Engineer: A tryptophan sits on a strand of our target, an SCP domain-containing protein from Rhodobacterales, and an 85-residue minibinder is modelled against it.
The target sequence is MNRFASFVAVTALSFVGTTAAAATCVAPANVNQLATEIAAGLNQSRRANGEAPLRFNRRLGQAAMVHACDMGVNDFFDHRGTDGSRPQTRVQSAGYNDCIVAENLAWGYPRSEQIVNGWMNSPGHRRNMLHPRIEEFGIGISQTDKGPYWVLVVGKQC
The starting binder is MNDDDLEEINEEELEELLNEDPRLIIVNIKRLSPTFFLIRFSFIYPDGSIKRVKIRIRLSRREYRQFVRYLKDRHPGSPILFKED

Predicted complex (target, then binder):
């Protein structure tokens, strides 16, 4: 067993001391400003690379926010939700008739520009940002005491 | 971002680097399979030097959650990216 398993004892003691407060999702007070800044950076990056700008889609925003909340409330960092959902099933549950869906995740970046730059400097995330056939996006942001979770969902309706 | 050319380290070496006093750690997690990960680190030190490394590591679901929680607790403000292959 690796050394990271030995951290279990410290984490387990943390569980004993924690009363489960009602785990509710918290968005940052300036969430709309942050979402606007990410959208601008996303579309600036697309323009710089010869791709058409994306439009906000309310259903993609809902799917993105549901997952940002899930990660923040349940303290995990993964595309798979606590209910077993994945990006495609989350957008479908929000009523998005997806032909294309992709998702970028980040945690801990304090500013929206850093998020856009971080994704653009990561090959798989960059591919999602610059996908030539997507048309729409949604953004979800949850705030935690250990740092924010950032979710970008991009897509194309059928 | 440079998977091919990065020094690959083991768990003991990673623990040593995590226990050094870096100013910032940039973490990029790639899940290769349900329990197997490629994780890239950029360790940024107060003198401005940067050490970039990678590790291929098997983590159960519980171990992965504990590892991410450890990073968030021990190195707050250190950004993490995540992707599945």
């Amino acid at each position: 067993m690796n050394r990271f398993a030995s951290f279990v004892a410290v984490t387990a003691l943390s569980f004993v001391g924690t009363t489960a407060a009602a785990a509710t999702c918290v968005a940052p007070a300036n969430v709309n400003q942050l979402a606007t800044e990410i959208a601008a950076g996303l579309n600036q990056s697309r323009r710089a690379n010869g791709e058409a700008p994306l439009r906000f889609n309310r259903r993609l925003g809902q799917a993105a926010m549901v997952h940002a909340c899930d990660m923040g409330v349940n303290d995990f960092f993964d595309h798979r939700g606590t209910d077993g959902s994945r990006p495609q099933t989350r957008v479908q549950s929000a009523g998005y008739n997806d032909c294309i869906v992709a998702e970028n995740l980040a945690w801990g970046y304090p500013r929206s520009e850093q998020i856009v730059n971080g994704w653009m400097n990561s090959p798989g995330h960059r591919r999602n940002m610059l996908h030539p056939r997507i048309e729409e996006f949604g953004i979800g942001i949850s705030q935690t005491d250990k740092g924010p979770y950032w979710v970008l969902v991009v897509g194309k309706q059928c | 971002m440079n998977d091919d050319d990065l020094e690959e380290i083991n768990e003991e070496e990673l623990e040593e680097l995590l226990n050094e006093d870096p100013r910032l750690i940039i973490v990029n997690i790639k899940r290769l399979s349900p329990t197997f990960f490629l994780i890239r680190f950029s360790f940024i030190y107060p003198d401005g030097s940067i050490k970039r490394v990678k590790i291929r590591i098997r983590l159960s679901r519980r171990e992965y959650r504990q590892f991410v929680r450890y990073l968030k607790d021990r190195h707050p403000g250190s950004p993490i990216l995540f992707k599945e292959d």
How should I read the results?

Analyst: Every structure and outcome here is computed, not measured. Each mutant is compared with the current lead, initially the starting binder. All mutations are in the binder.

Engineer: What does R40K+G77D do?

Analyst: It is predicted to diminish binding. Binder R40 and G77 only graze target S122 and G108, and the mutant cannot be placed reliably. Losing glycine's flexibility may strain that loop, but the contacts don't explain the result.

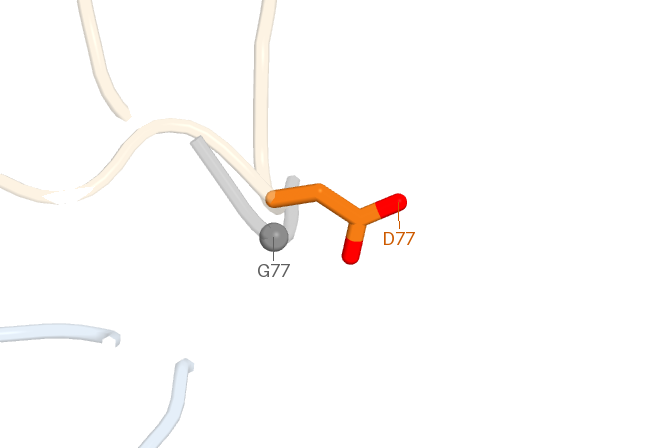
G77D, with no target residue near enough to draw; close-ups show old side chains in gray, new ones in orange and target residues in blue. Only one of the repeated predictions is pictured each time, with dashes for its possible hydrogen bonds; a bond that most other predictions lack is treated as absent in the text.

Engineer: And N28F+Y64V+P79D+L81Y?

Analyst: That comes out behind in the prediction, with no dependable pose. In the lead, N28 and Y64 hydrogen-bond to target S122 and the F77 backbone, which phenylalanine and valine side chains cannot do. P79 rests on target Y109, and L81 nestles among A106, Y109, G118, W119 and H125. Added charge or bulk may suit those surfaces poorly.

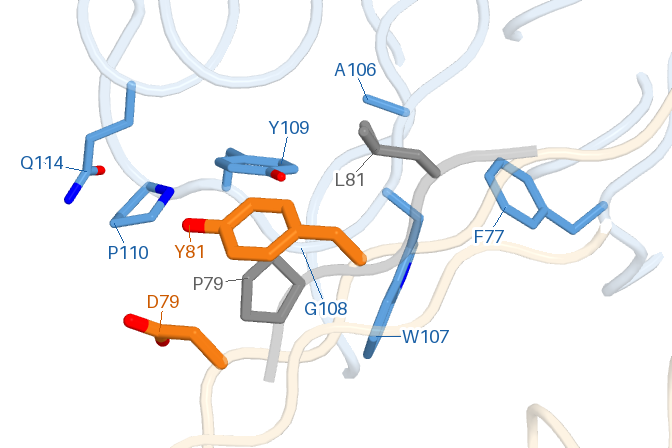
L81Y and P79D laid onto the earlier pose, near target F77, W107 and Y109.

Engineer: What about L59H+F67Q?

Analyst: Expect a weaker binder. Neither original residue touches the target consistently, and the mutant's placement is uncertain. Replacing hydrophobic side chains with polar ones could unsettle the binder's own fold.

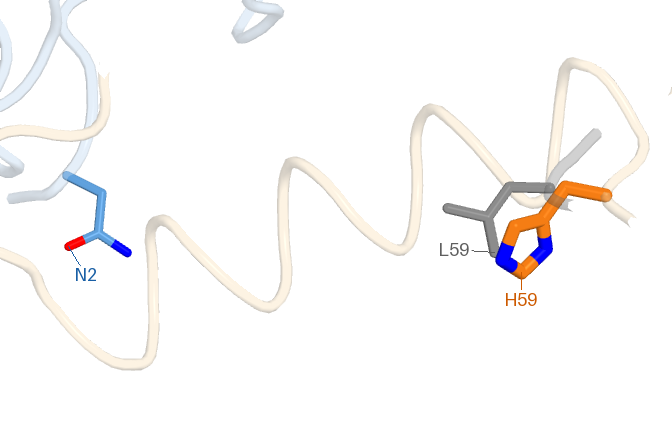
L59H beside target N2.

Engineer: How does R31A+Y64A+K72M+D73A fare?

Analyst: It falls behind in the prediction and finds no convincing pose. It removes the salt bridges from binder R31, K72 and D73 to target D78, D75 and K146, respectively, plus Y64's hydrogen bond. Together, that may strip away too much polar anchoring.

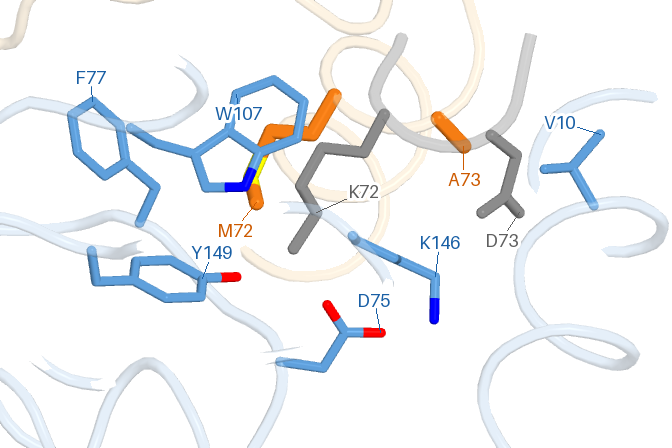
K72M and D73A near target D75, W107 and K146.

Engineer: What happens with L14A+R31Y+L81P+E84Q?

Analyst: Predicted binding drops, and the docking is unreliable. Binder L14 originally touches target F4, while R31 and E84 pair with target D78 and R86. Both charges disappear, and proline, lacking a backbone NH, could distort strand 4 where L81 fills its hydrophobic patch.

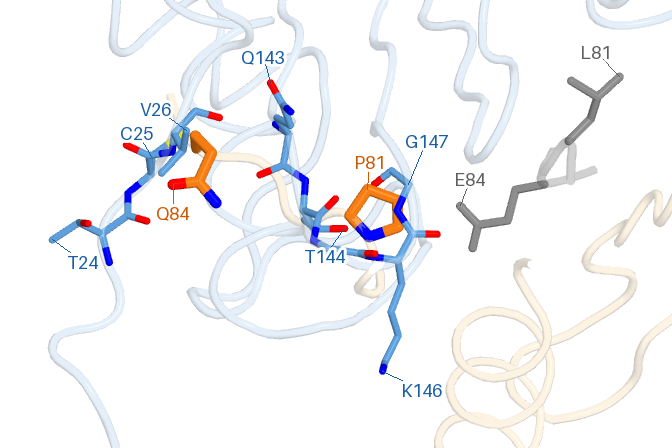
L81P and E84Q laid onto the earlier pose, with target residues including T24, Q143 and K146.

Engineer: And I80V+K83P?

Analyst: This is expected to be a weaker binder, with no trustworthy placement. Binder I80 lies against target F77 and W107 and pairs backbone to backbone with W107, while K83 leans on G124 and H125. Valine offers less surface, and proline may disrupt the strand.

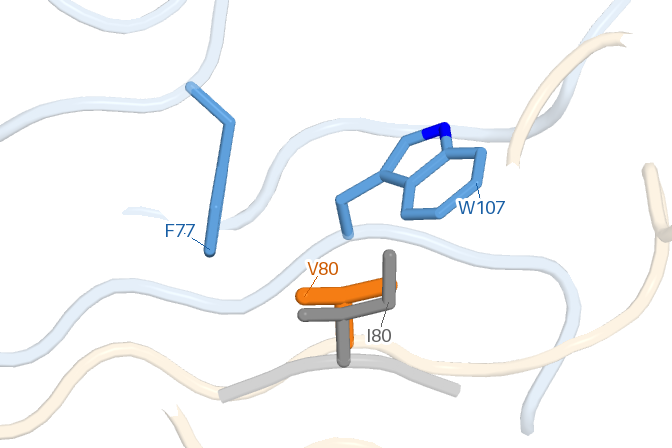
I80V beside target F77 and W107.

Engineer: What does P79I+K83L give?

Analyst: It is predicted to boost binding greatly and becomes the current lead. Position 79 trades target Y109 for P110 and Q114, while L83 keeps lysine's contacts with target G124 and H125. Isoleucine favors a strand more than proline does, and leucine covers that surface without a charge. Either or both could account for the gain.

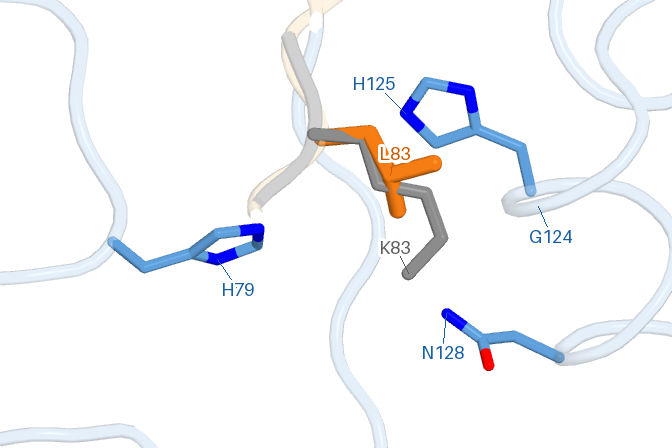
K83L near target H79, G124 and H125.

Engineer: From there, S78T+L83A?

Analyst: The pair comes out behind in the prediction. Binder T78 settles against target W107, which serine only brushes, but A83 keeps H125 and loses G124. Binder I79 also leaves target Q114. New contacts elsewhere, with target F77 and H79, apparently don't compensate.

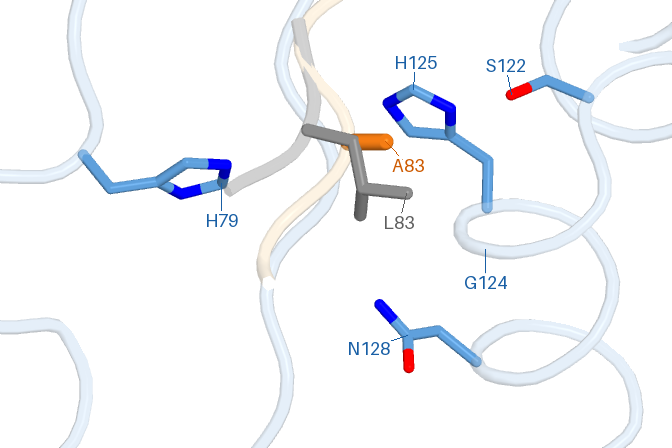
L83A near target H79, G124 and H125.

Engineer: And L83A alone?

Analyst: That is also predicted to diminish binding. Alanine still reaches target G124 and H125 and adds a backbone hydrogen bond to H125, while binder I29, F82 and E84 gain contacts. The contacts alone don't explain the decline, but leucine's larger hydrophobic surface probably matters. L83 stays.

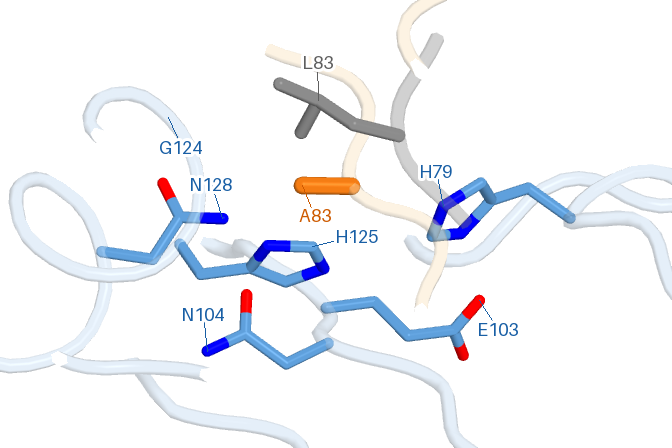
L83A with target H79, N104, G124 and H125.

Engineer: What about E12L+R31Q?

Analyst: A much weaker binder is expected. Binder E12 loses its contact with target R3, and R31 its salt bridge to target D78, with neither replacement finding a regular partner. Neutral glutamine cannot supply the charge that complements D78, though the two effects aren't separated.

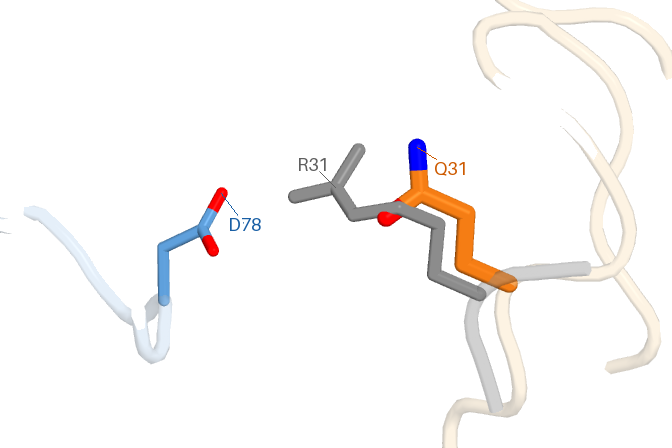
R31Q beside target D78.

Engineer: How about E12Q+Q66M+L81F+E84Q?

Analyst: It lands far behind in the prediction. Binder Q12 loses target R3, and position 66 moves from target F7 and T11 to V8. F81 adds target W119 and H125 to leucine's A106 and G118. Q84 touches target H79 and escapes the like charge of D78, but gives up the R86 salt bridge. The lost charged partners may outweigh the extra aromatic contact.

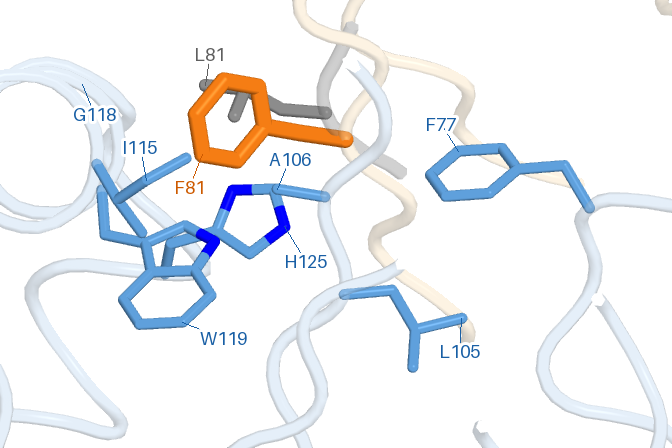
L81F among target A106, G118, W119 and H125.

Engineer: What does S78R do?

Analyst: It is predicted to boost binding and takes over as the current lead. Serine skims target W107, G108 and Y109, yet arginine makes no lasting contact. Instead, the pose shifts: binder I29 reaches target F77, I79 moves from P110 and Q114 to W107, and I80 meets P110, while binder N28 loses its bond to S122. The benefit seems indirect, perhaps from better seating against the aromatic rings.

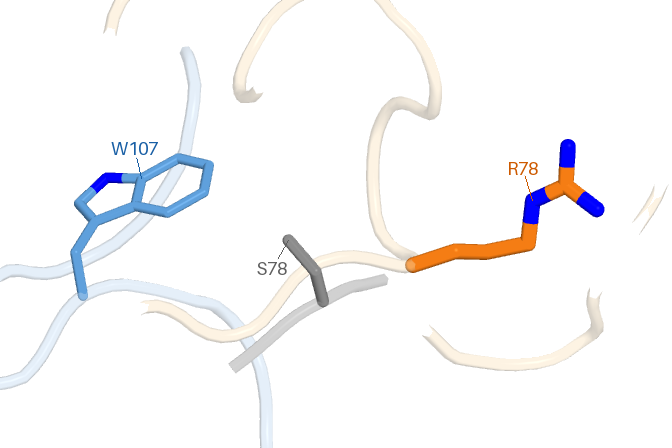
S78R beside target W107.

Engineer: And R61Q+R62F+F67Y+K72I?

Analyst: This comes out ahead in the prediction, so all four carry forward. Binder Q61 removes a positive charge near target R80, while F62 and Y67 have no consistent target partner. I72 gives up lysine's salt bridge to target D75 and hydrogen bond to Y149, and lies against W107, G108 and K146. Binder V68 gains target W107, L24 and I80 gain Y109, and contacts with target F4 fade. Less repulsion and more hydrophobic cover are plausible reasons, though no mutation is isolated.

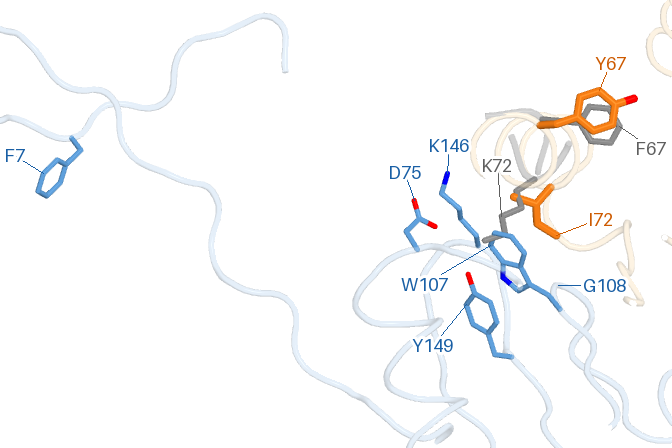
K72I and F67Y with target F7, D75, W107, G108 and K146.

Engineer: What happens with R65N+R69N+I72Y+E84H?

Analyst: Predicted binding falls sharply. Binder R65 bonds to the target's N74 backbone and lies on F76, which N65 scarcely reaches. N69 swaps arginine's grip on target D75 for a hydrogen bond to K146, and Y72 keeps W107 and K146 but loses G108. H84 moves from target S122 toward F77, D78, H79 and L105. The pose shifts too: backbone pairing with target W107, held by binder L81 in the current lead, passes to F82. Asparagine's shorter reach and the slipped strand may both cost something.

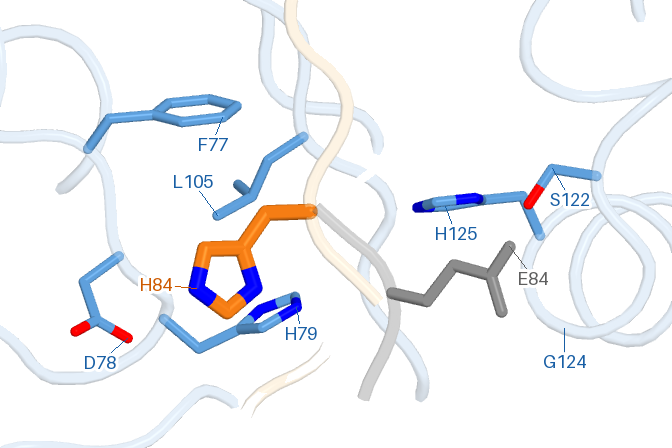
E84H among target F77, D78, H79, S122 and H125.

Engineer: And L24M+I72L+L81M+L83M?

Analyst: It is expected to be a far weaker binder. M24 keeps target Y109, and M81 keeps F77 and W107, including the backbone pairing. L72 loses target G108, while M83 keeps F77 and the H125 bond but exchanges D78 and H79 for L105. Such modest changes hardly explain the drop, although flexible methionines may fit less snugly.

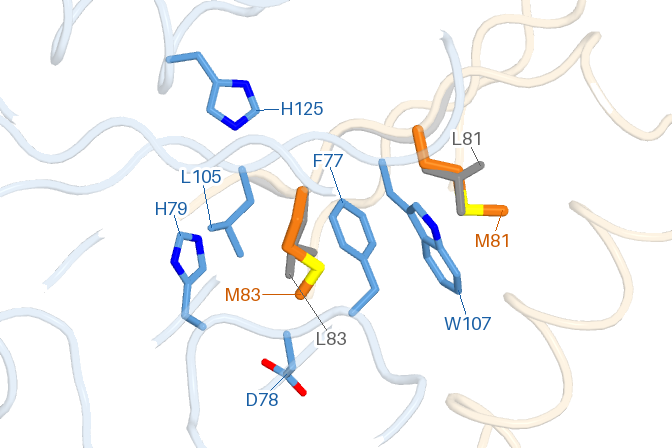
L83M and L81M near target F77, H79, L105, W107 and H125.

Engineer: What about R69H?

Analyst: Predicted binding is essentially unchanged, so the lead keeps R69. Histidine loses the salt bridge to target D75 but still hydrogen-bonds to it, and adds K146 and W107. Binder R65 gains a bond to the D75 backbone, while I29 loses target F77. The exchanges seem to balance.

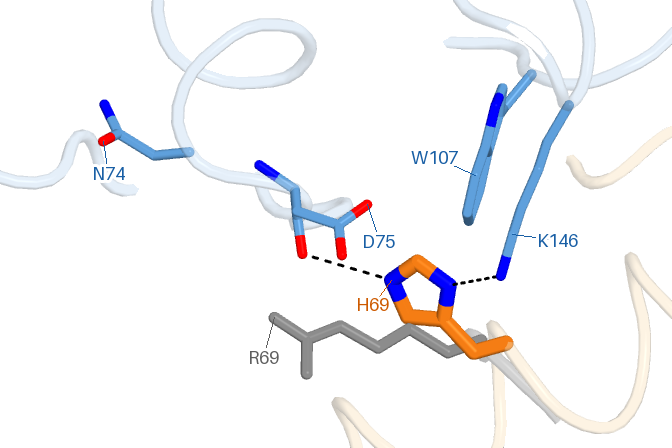
R69H near target D75, W107 and K146.

Engineer: Which design is best overall?

Analyst: The one carrying R61Q+R62F+F67Y+K72I+S78R+P79I+K83L. It comes out far ahead of the start in the prediction, with a confidently modelled interface.
Its sequence is MNDDDLEEINEEELEELLNEDPRLIIVNIKRLSPTFFLIRFSFIYPDGSIKRVKIRIRLSQFEYRQYVRYLIDRHPGRIILFLED

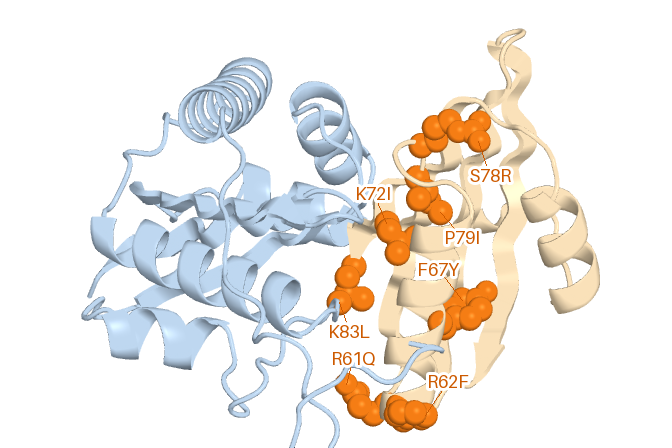
The final complex, with the target pale blue, the binder pale orange and side chains that differ from the start as orange spheres.

Engineer: So what does this target want from a binder?

Analyst: The predictions favor a hydrophobic strand paired with the backbone of target W107. In the final pose, binder L81 makes that pairing, I80 meets target Y109 and Q114, F82 covers A106, I115, G118 and W119, and L83 lies against F77, D78 and H79. Binder V68 and I72 add aliphatic cover on target W107, with L24 on Y109 and I29 on F77. Arginine at binder position 78 seems to help indirectly.

Around that core, the predictions favor complementary charges: binder R31 for target D78, D73 for K146 and D85 for R86. Binder Y64 and R65 hydrogen-bond to the target's backbone, and position 69 takes arginine or histidine against target D75.

They disfavor alanine at 83. With less certainty, since these mutations come in groups, they also argue against prolines in strand 4, methionines in place of its leucines, and removing the charges at the rim wholesale.